# Designing a minibinder against a DUF4268 protein

The site on this DUF4268 domain-containing protein from Flavobacteriales posed a problem of mixed chemistry. Its helices offered hydrophobic side chains interspersed with glutamates and amides, with a polar loop alongside. A binder had to cover the greasy surface without stranding the polar groups, which give up their water when buried.

Target sequence: MFSKKENKEIRVLFYTSFGRYMSNQRSSNGEKIKWLNYPTKIKEIHFKLHCDKKYASIFIDIQHKDEDIRKLYFDQFKELKKPFIQYVGASWSWEKEYKNEIGFNYSRIIRKINDVSIYDQNSWSKIFEFYKSNLLKLEEFWMNFNEVFKQLES

Starting minibinder, 91 residues: MKVRKRRAFVTLPDGSSLLVVKRELYEVKENGEEELIKVKYPNFYRTPDGKLHYWIFPAGGGEADEAADEFLKNPTVENAKKAIKALRKLD

All structures and rankings described here were computed, and none was measured at the bench.

The starting design faced the target with a four-stranded sheet. Binder Phe44, Tyr54 and Ile56 gathered around target Phe145, with target Pro83 and Val148 nearby. Binder Lys5 and Arg7 formed salt bridges with target Glu147, and binder Arg46 formed one with target Glu79. Binder Arg23 linked the target's loop at Asn29 to its helix at Met143. In each round, a script edited the parent sequence, meaning the best design up to that point, and the variant was compared with that parent.

## Round 1: P58D, G60D and G61K

The edits P58D, G60D and G61K together ranked far higher than the start, and the variant became the parent sequence. None of these positions, on the fourth strand and the following loop, made steady contact with the target before or after. Binder Leu52 even lost its backbone hydrogen bond to target Glu79, so the contacts did not explain the gain. Replacing a proline and flexible glycines may have settled the binder's own fold, but no edit could be credited individually.

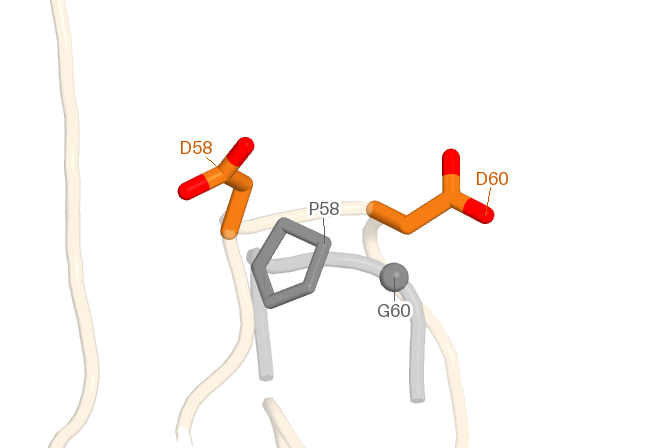
Binder edits P58D and G60D, with old side chains gray and new ones orange; target residues, blue in these close-ups, are too distant to appear. In every panel, a dashed line is a polar contact in that particular model; the text goes by what most predictions agree on, which may be fewer bonds.

## Round 2: V3Y, V21Y and L52W

Combining V3Y, V21Y and L52W ranked far lower, and the binder could no longer be placed reliably. In the parent, binder Val3 had rested against target Asn29, Val21 against target Glu147, and Leu52 against target Glu79. Large aromatic rings may have crowded places where compact side chains had fitted.

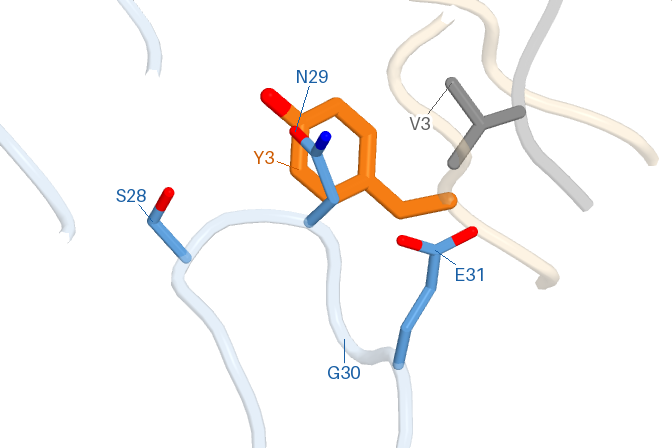
V3Y overlaid on the parent's pose, beside target Ser28, Asn29, Gly30 and Glu31.

## Round 3: L25S, R46N and Y54M

A variant carrying L25S, R46N and Y54M ranked far below the parent, with its binding position uncertain. Binder Leu25 had covered target Asn29, Arg46 had engaged target Gln76 and Glu79, and Tyr54 had lain across target Pro83 and Phe145. Serine offers little surface, asparagine lacks arginine's charge and reach, and methionine has no flat ring. Any of those losses could have mattered.

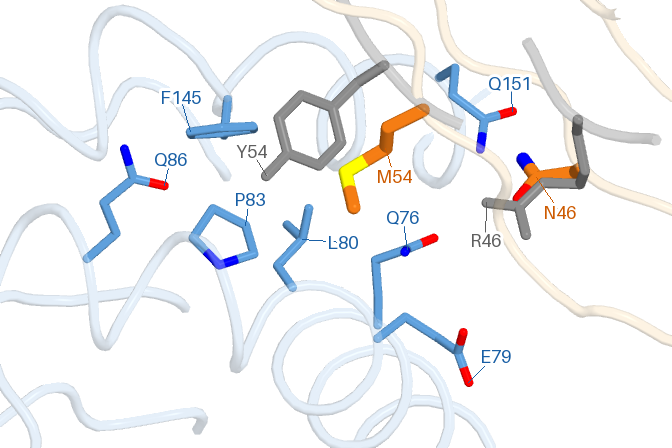
Y54M and R46N near target Gln76, Glu79, Pro83 and Phe145.

## Round 4: P42M

On its own, P42M ranked higher and was carried forward. Binder Pro42, on the third strand, had only grazed target Asn144. Methionine settled against that residue, and nearby binder Lys40 gained a hydrogen bond to it. The longer, flexible side chain probably filled space that proline left open, and removing proline may also have regularized the strand. All later rounds started from this parent sequence.

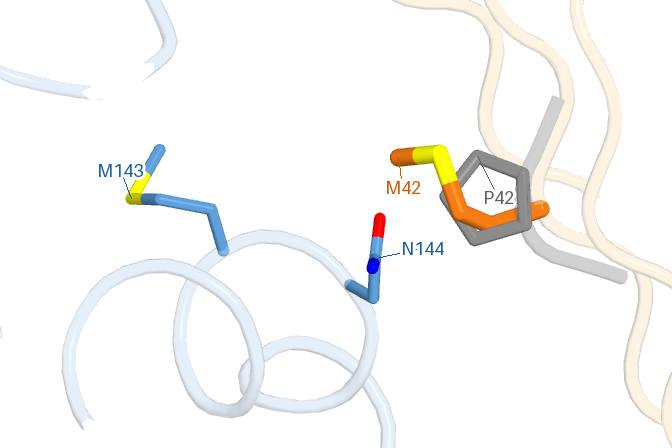
P42M beside target Met143 and Asn144.

## Round 5: R7F

With R7F, the design ranked much lower. In the parent, binder Arg7 on the first strand made a salt bridge with target Glu147 and a hydrogen bond to target Gln151. Phenylalanine still touched Glu147 but could supply neither bond, and binder Phe9 lost contact with Gln151. Binder Leu19 picked up target Val148 and Gln151, evidently without compensating. Putting a nonpolar ring against a carboxylate, in place of its charged partner, was the likely cost.

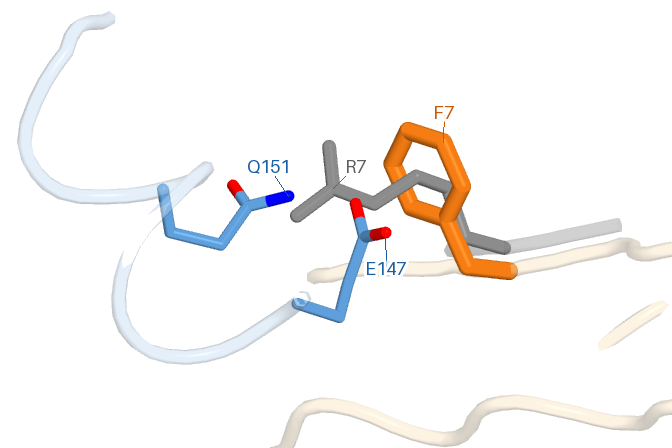
R7F with target Glu147 and Gln151.

## Round 6: K5Y, K40H and M42Y

Together, K5Y, K40H and M42Y ranked far lower and gave no dependable model of the complex. The edits removed the binder lysine paired with target Glu147, as well as both Lys40 and Met42, which met target Asn144. Stiffer rings may have been unable to follow the paths of those flexible chains, though their separate effects were unknown.

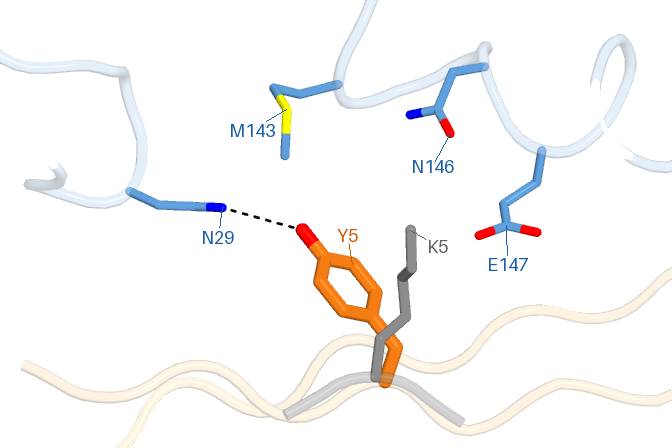
K5Y near target Asn29, Met143, Asn146 and Glu147.

## Round 7: L52H

The single edit L52H ranked far beneath the parent. Binder Leu52, on the fourth strand, had fitted against target Glu79 and Val148. Histidine hydrogen-bonded to Glu79 and touched target Leu80, but gave up Val148. Farther away, binder Val3 lost target Glu31. The new hydrogen bond apparently did not repay the loss of leucine's nonpolar fit.

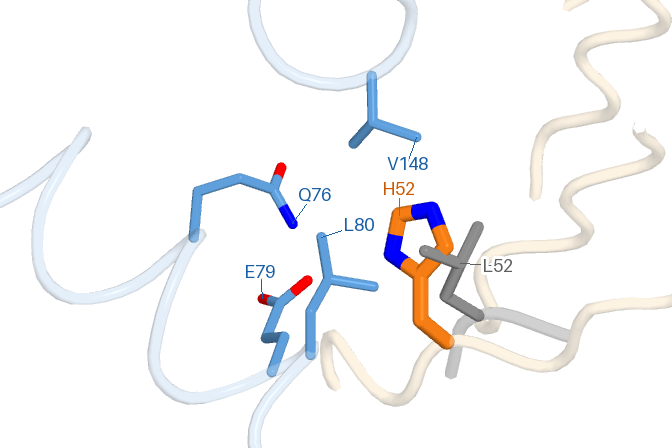
L52H among target Gln76, Glu79, Leu80 and Val148.

## Round 8: V3T, R7Y and L52I

The set V3T, R7Y and L52I also ranked far lower. Binder Thr3 kept target Asn29 but not Glu31. Tyr7, like phenylalanine before it, touched target Glu147 without arginine's polar bonds. Ile52 met target Leu80 instead of Glu79 and Val148, and binder Arg46 lost its salt bridge to Glu79. Given round 5, losing Arg7 might have been enough, so the two conservative edits could not be judged separately.

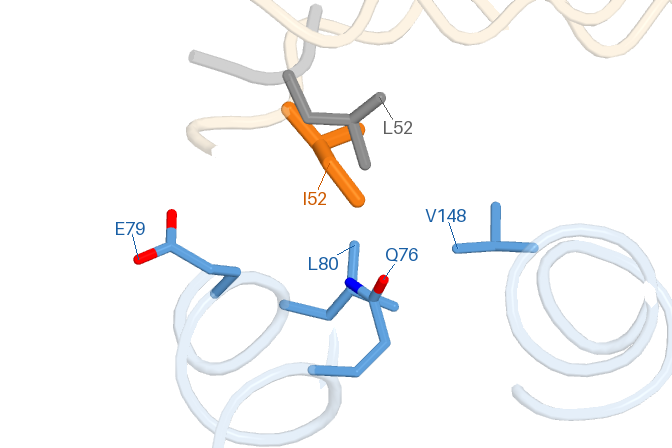
L52I with target Gln76, Glu79, Leu80 and Val148.

## Round 9: F9Y, F44R and R46P

Introducing F9Y, F44R and R46P left the design ranked far lower, without a trustworthy placement. Binder Phe9, which had touched target Gln151, gained only a hydroxyl. The other edits were more drastic: a charge replaced the ring that had covered target Phe145 and Val148, and a strand-disrupting proline replaced the partner of target Gln76 and Glu79. Those seemed the likelier causes.

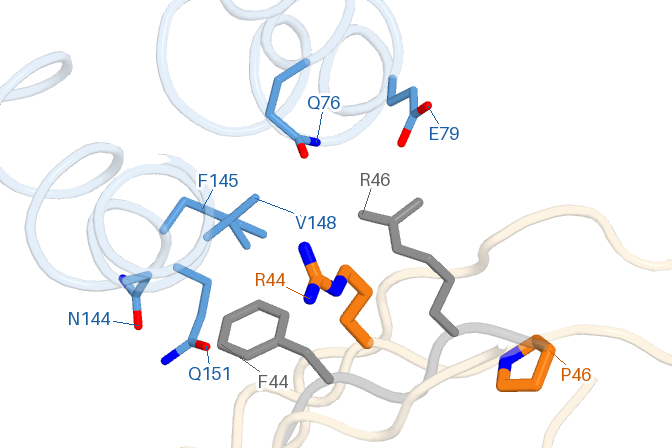
F44R and R46P near target Gln76, Glu79, Phe145 and Val148.

## Round 10: L19E, R23L and L52N

The variant with L19E, R23L and L52N ranked far lower, and its docking was unresolved. Binder Leu19 had lain against target Glu147, where another glutamate risked repulsion. Leucine at binder position 23 could not reproduce arginine's hydrogen bonds to target Asn29 and the Met143 backbone. Asparagine at 52 removed nonpolar surface that had faced target Val148. Each was a plausible liability.

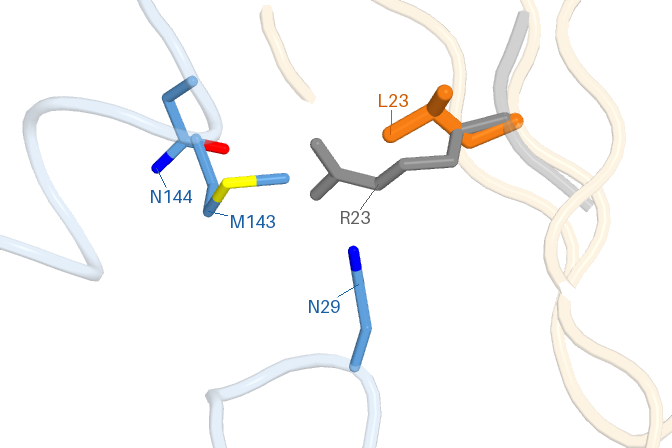
R23L superimposed on the parent's pose, with target Asn29, Met143 and Asn144.

## Round 11: R7K, K40Q and G50F

R7K, K40Q and G50F in combination ranked lower. Binder Lys7 preserved the salt bridge to target Glu147 but not the hydrogen bond to Gln151, while Gln40 scarcely reached target Asn144. Binder Gly50 had only brushed target Glu79, whereas phenylalanine there spread over target Leu72, Asp75 and Gln76. Binder Lys51 also gained a salt bridge to Glu79. At the other end, binder Val3 and Leu25 lost contacts with the target loop. Extending one edge apparently did not offset the losses elsewhere.

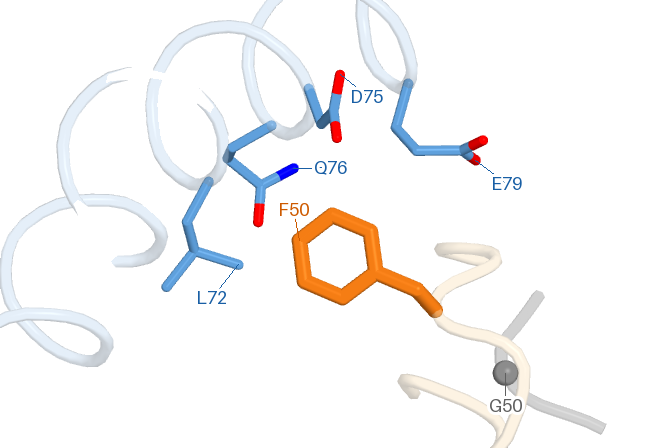
G50F beside target Leu72, Asp75, Gln76 and Glu79.

## Round 12: F9S, L19K and R23E

With F9S, L19K and R23E, the design ranked a long way below the parent. Binder Lys19 gained a salt bridge to target Glu147 and touched Gln151. However, Ser9 made no lasting contact, and Glu23 only skimmed target Asn29, without arginine's hydrogen bonds. Binder Arg7 lost its bond to Gln151 and sat near the like charge of target Lys150. The extra salt bridge did not rescue this combination.

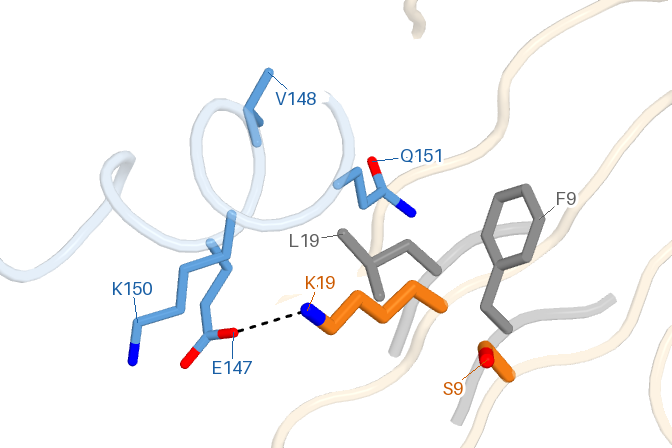
L19K and F9S near target Glu147, Val148, Lys150 and Gln151.

## Round 13: M42K

M42K alone ranked far lower. Binder Lys42 kept methionine's contact with target Asn144 and added a hydrogen bond to the backbone of target Met143. Meanwhile, binder Met1 and Val3 lost their contacts with target Gly30 and Glu31, respectively. The two side chains have similar reach, so the charge was the suspect: it may have been costly to bury, or have shifted the sheet against the target.

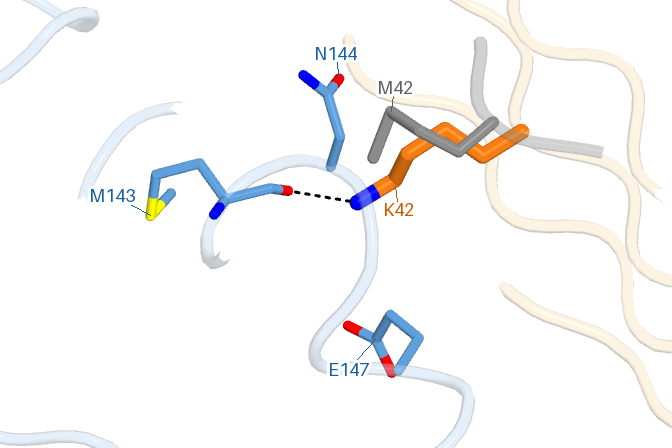
M42K with target Met143, Asn144 and Glu147.

## Round 14: I56Y

The parent ranked above the I56Y variant. Binder Ile56, on the fourth strand, had touched target Asn144 and Phe145. Tyrosine kept Phe145, reached target Pro83 and hydrogen-bonded to target Gln86, but left Asn144. Binder Lys40 lost its bond to Asn144, and binder Arg23 switched a hydrogen bond from the target's Met143 backbone to Asn144. The larger ring seemed to gain its contacts by disturbing a better arrangement.

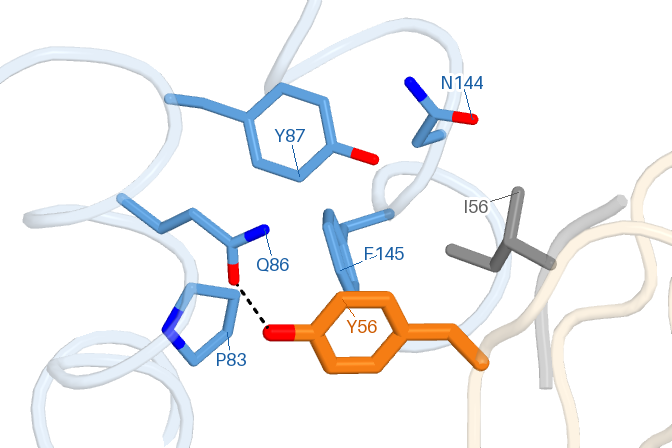
I56Y among target Pro83, Gln86, Tyr87, Asn144 and Phe145.

## Round 15: V3A, L25I and R46H

Making V3A, L25I and R46H produced a lower-ranking design. Binder Ala3 lost target Asn29 and hardly reached Glu31, although Ile25 maintained leucine's contact with Asn29. His46 kept the hydrogen bond to target Gln76 but lost the salt bridge to Glu79, as expected of a shorter, mostly neutral side chain. Thinner coverage of the loop and the missing charge pair could both have contributed.

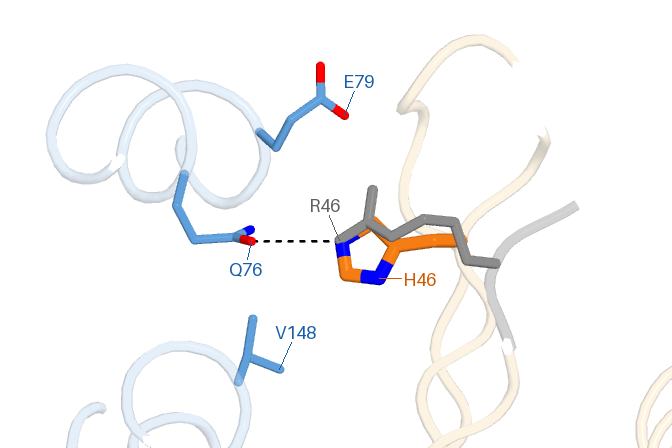
R46H near target Gln76, Glu79 and Val148.

## Round 16: E34W

E34W ranked about level with the parent sequence, which was retained. Neither glutamate nor tryptophan at this third-strand position engaged the target steadily, which probably explained the tolerance. Binder Lys5 lost its close packing against target Glu147, as it had in several lower-ranking variants, so that loss alone was a poor explanation for their results.

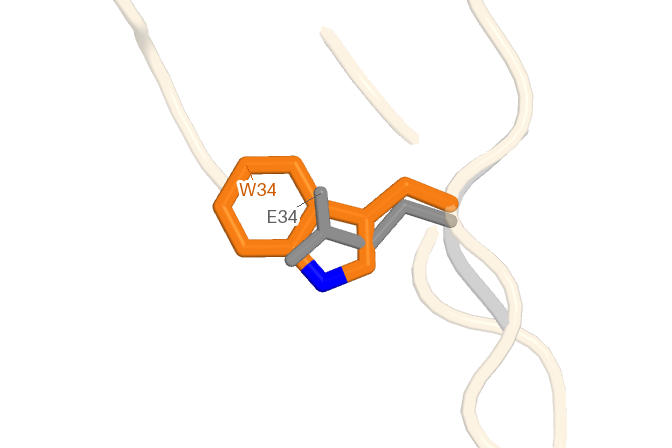
E34W on the binder, with no target residue near enough to be drawn.

## Round 17: F44L, R46S and Y54Q

The combination F44L, R46S and Y54Q ranked far lower, and no convincing binding mode emerged. It removed the rings of binder Phe44 and Tyr54, which had covered target Phe145, Val148 and Pro83, along with Arg46's bonds to target Gln76 and Glu79. The smaller replacements probably left too little complementary surface, although the aromatic and electrostatic losses could not be separated.

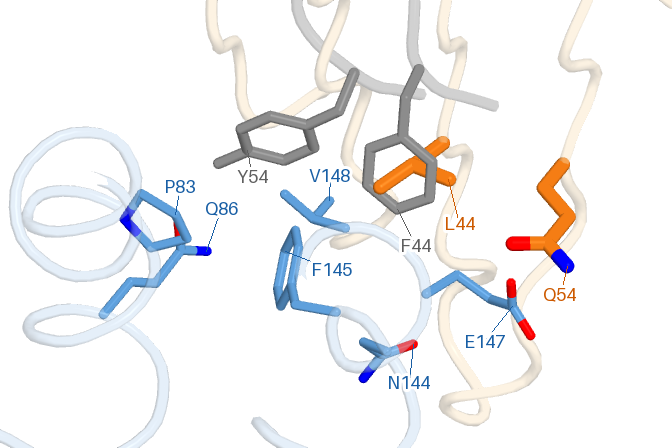
F44L and Y54Q near target Pro83, Gln86, Phe145 and Val148.

## Round 18: K5M, F44V and L52M

K5M, F44V and L52M jointly ranked much lower. Binder Met5 still touched target Glu147 but could not form a salt bridge. Val44 lost target Phe145 and only just reached Val148. Met52 contacted target Glu79 and Leu80, with a backbone hydrogen bond to Glu79, but left Val148. Binder Met42 moved from target Asn144 to Phe145 and Val148, as though filling the space the ring had vacated. Hydrophobicity alone did not seem to preserve the fit.

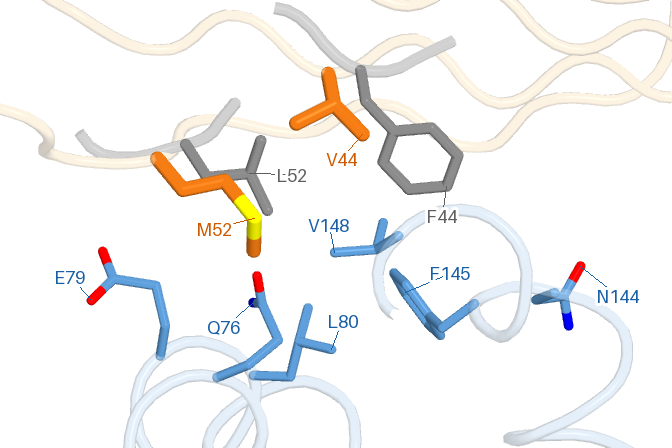
L52M and F44V with target Glu79, Leu80, Asn144, Phe145 and Val148.

## What the target asked of a binder

The best design came from round 4 and carried P42M, P58D, G60D and G61K. It ranked far higher than the start, with a confidently predicted interface.

Final sequence: MKVRKRRAFVTLPDGSSLLVVKRELYEVKENGEEELIKVKYMNFYRTPDGKLHYWIFDADKGEADEAADEFLKNPTVENAKKAIKALRKLD

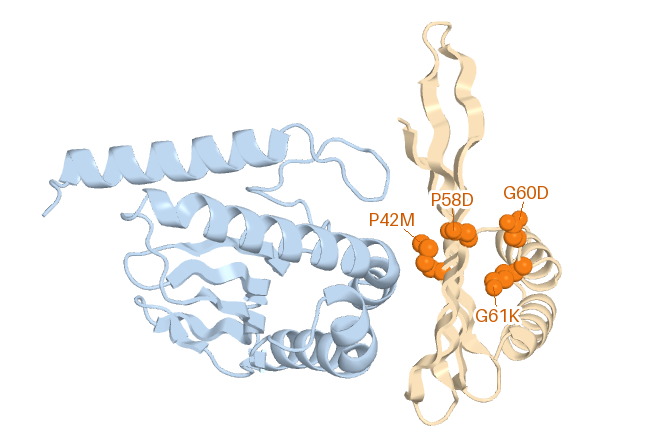
The whole final complex, with the target pale blue, the binder pale orange and the side chains changed by P42M, P58D, G60D and G61K as orange spheres.

The predictions favored a closely fitted nonpolar center: aromatic rings at binder positions 44 and 54 over target Phe145, Val148 and Pro83, flanked by leucine at 52, isoleucine at 56 and uncharged methionine at 42 against target Asn144. They also favored keeping Asp58, Asp60 and Lys61 as a group, despite their lack of steady target contact.

Around that center, the preferred design used long, positively charged side chains. Binder Lys5 and Arg7 paired with target Glu147, Arg46 with target Gln76 and Glu79, Arg23 with target Asn29 and Met143, and Lys40 with target Asn144. Binder Val3 and Leu25 covered the target loop, while Phe9, Leu19 and Val21 lay along target Glu147 and Gln151. Single edits supported the choices at 7, 42, 52 and 56, whereas the rest relied on modelled contacts and combined edits.

The predictions argued against an aromatic at binder position 7, lysine at 42, histidine at 52 and tyrosine at 56, and against combinations that stripped the central rings or their neighboring arginines. Added hydrogen bonds or salt bridges did not raise the ranking when they came at the expense of the existing fit.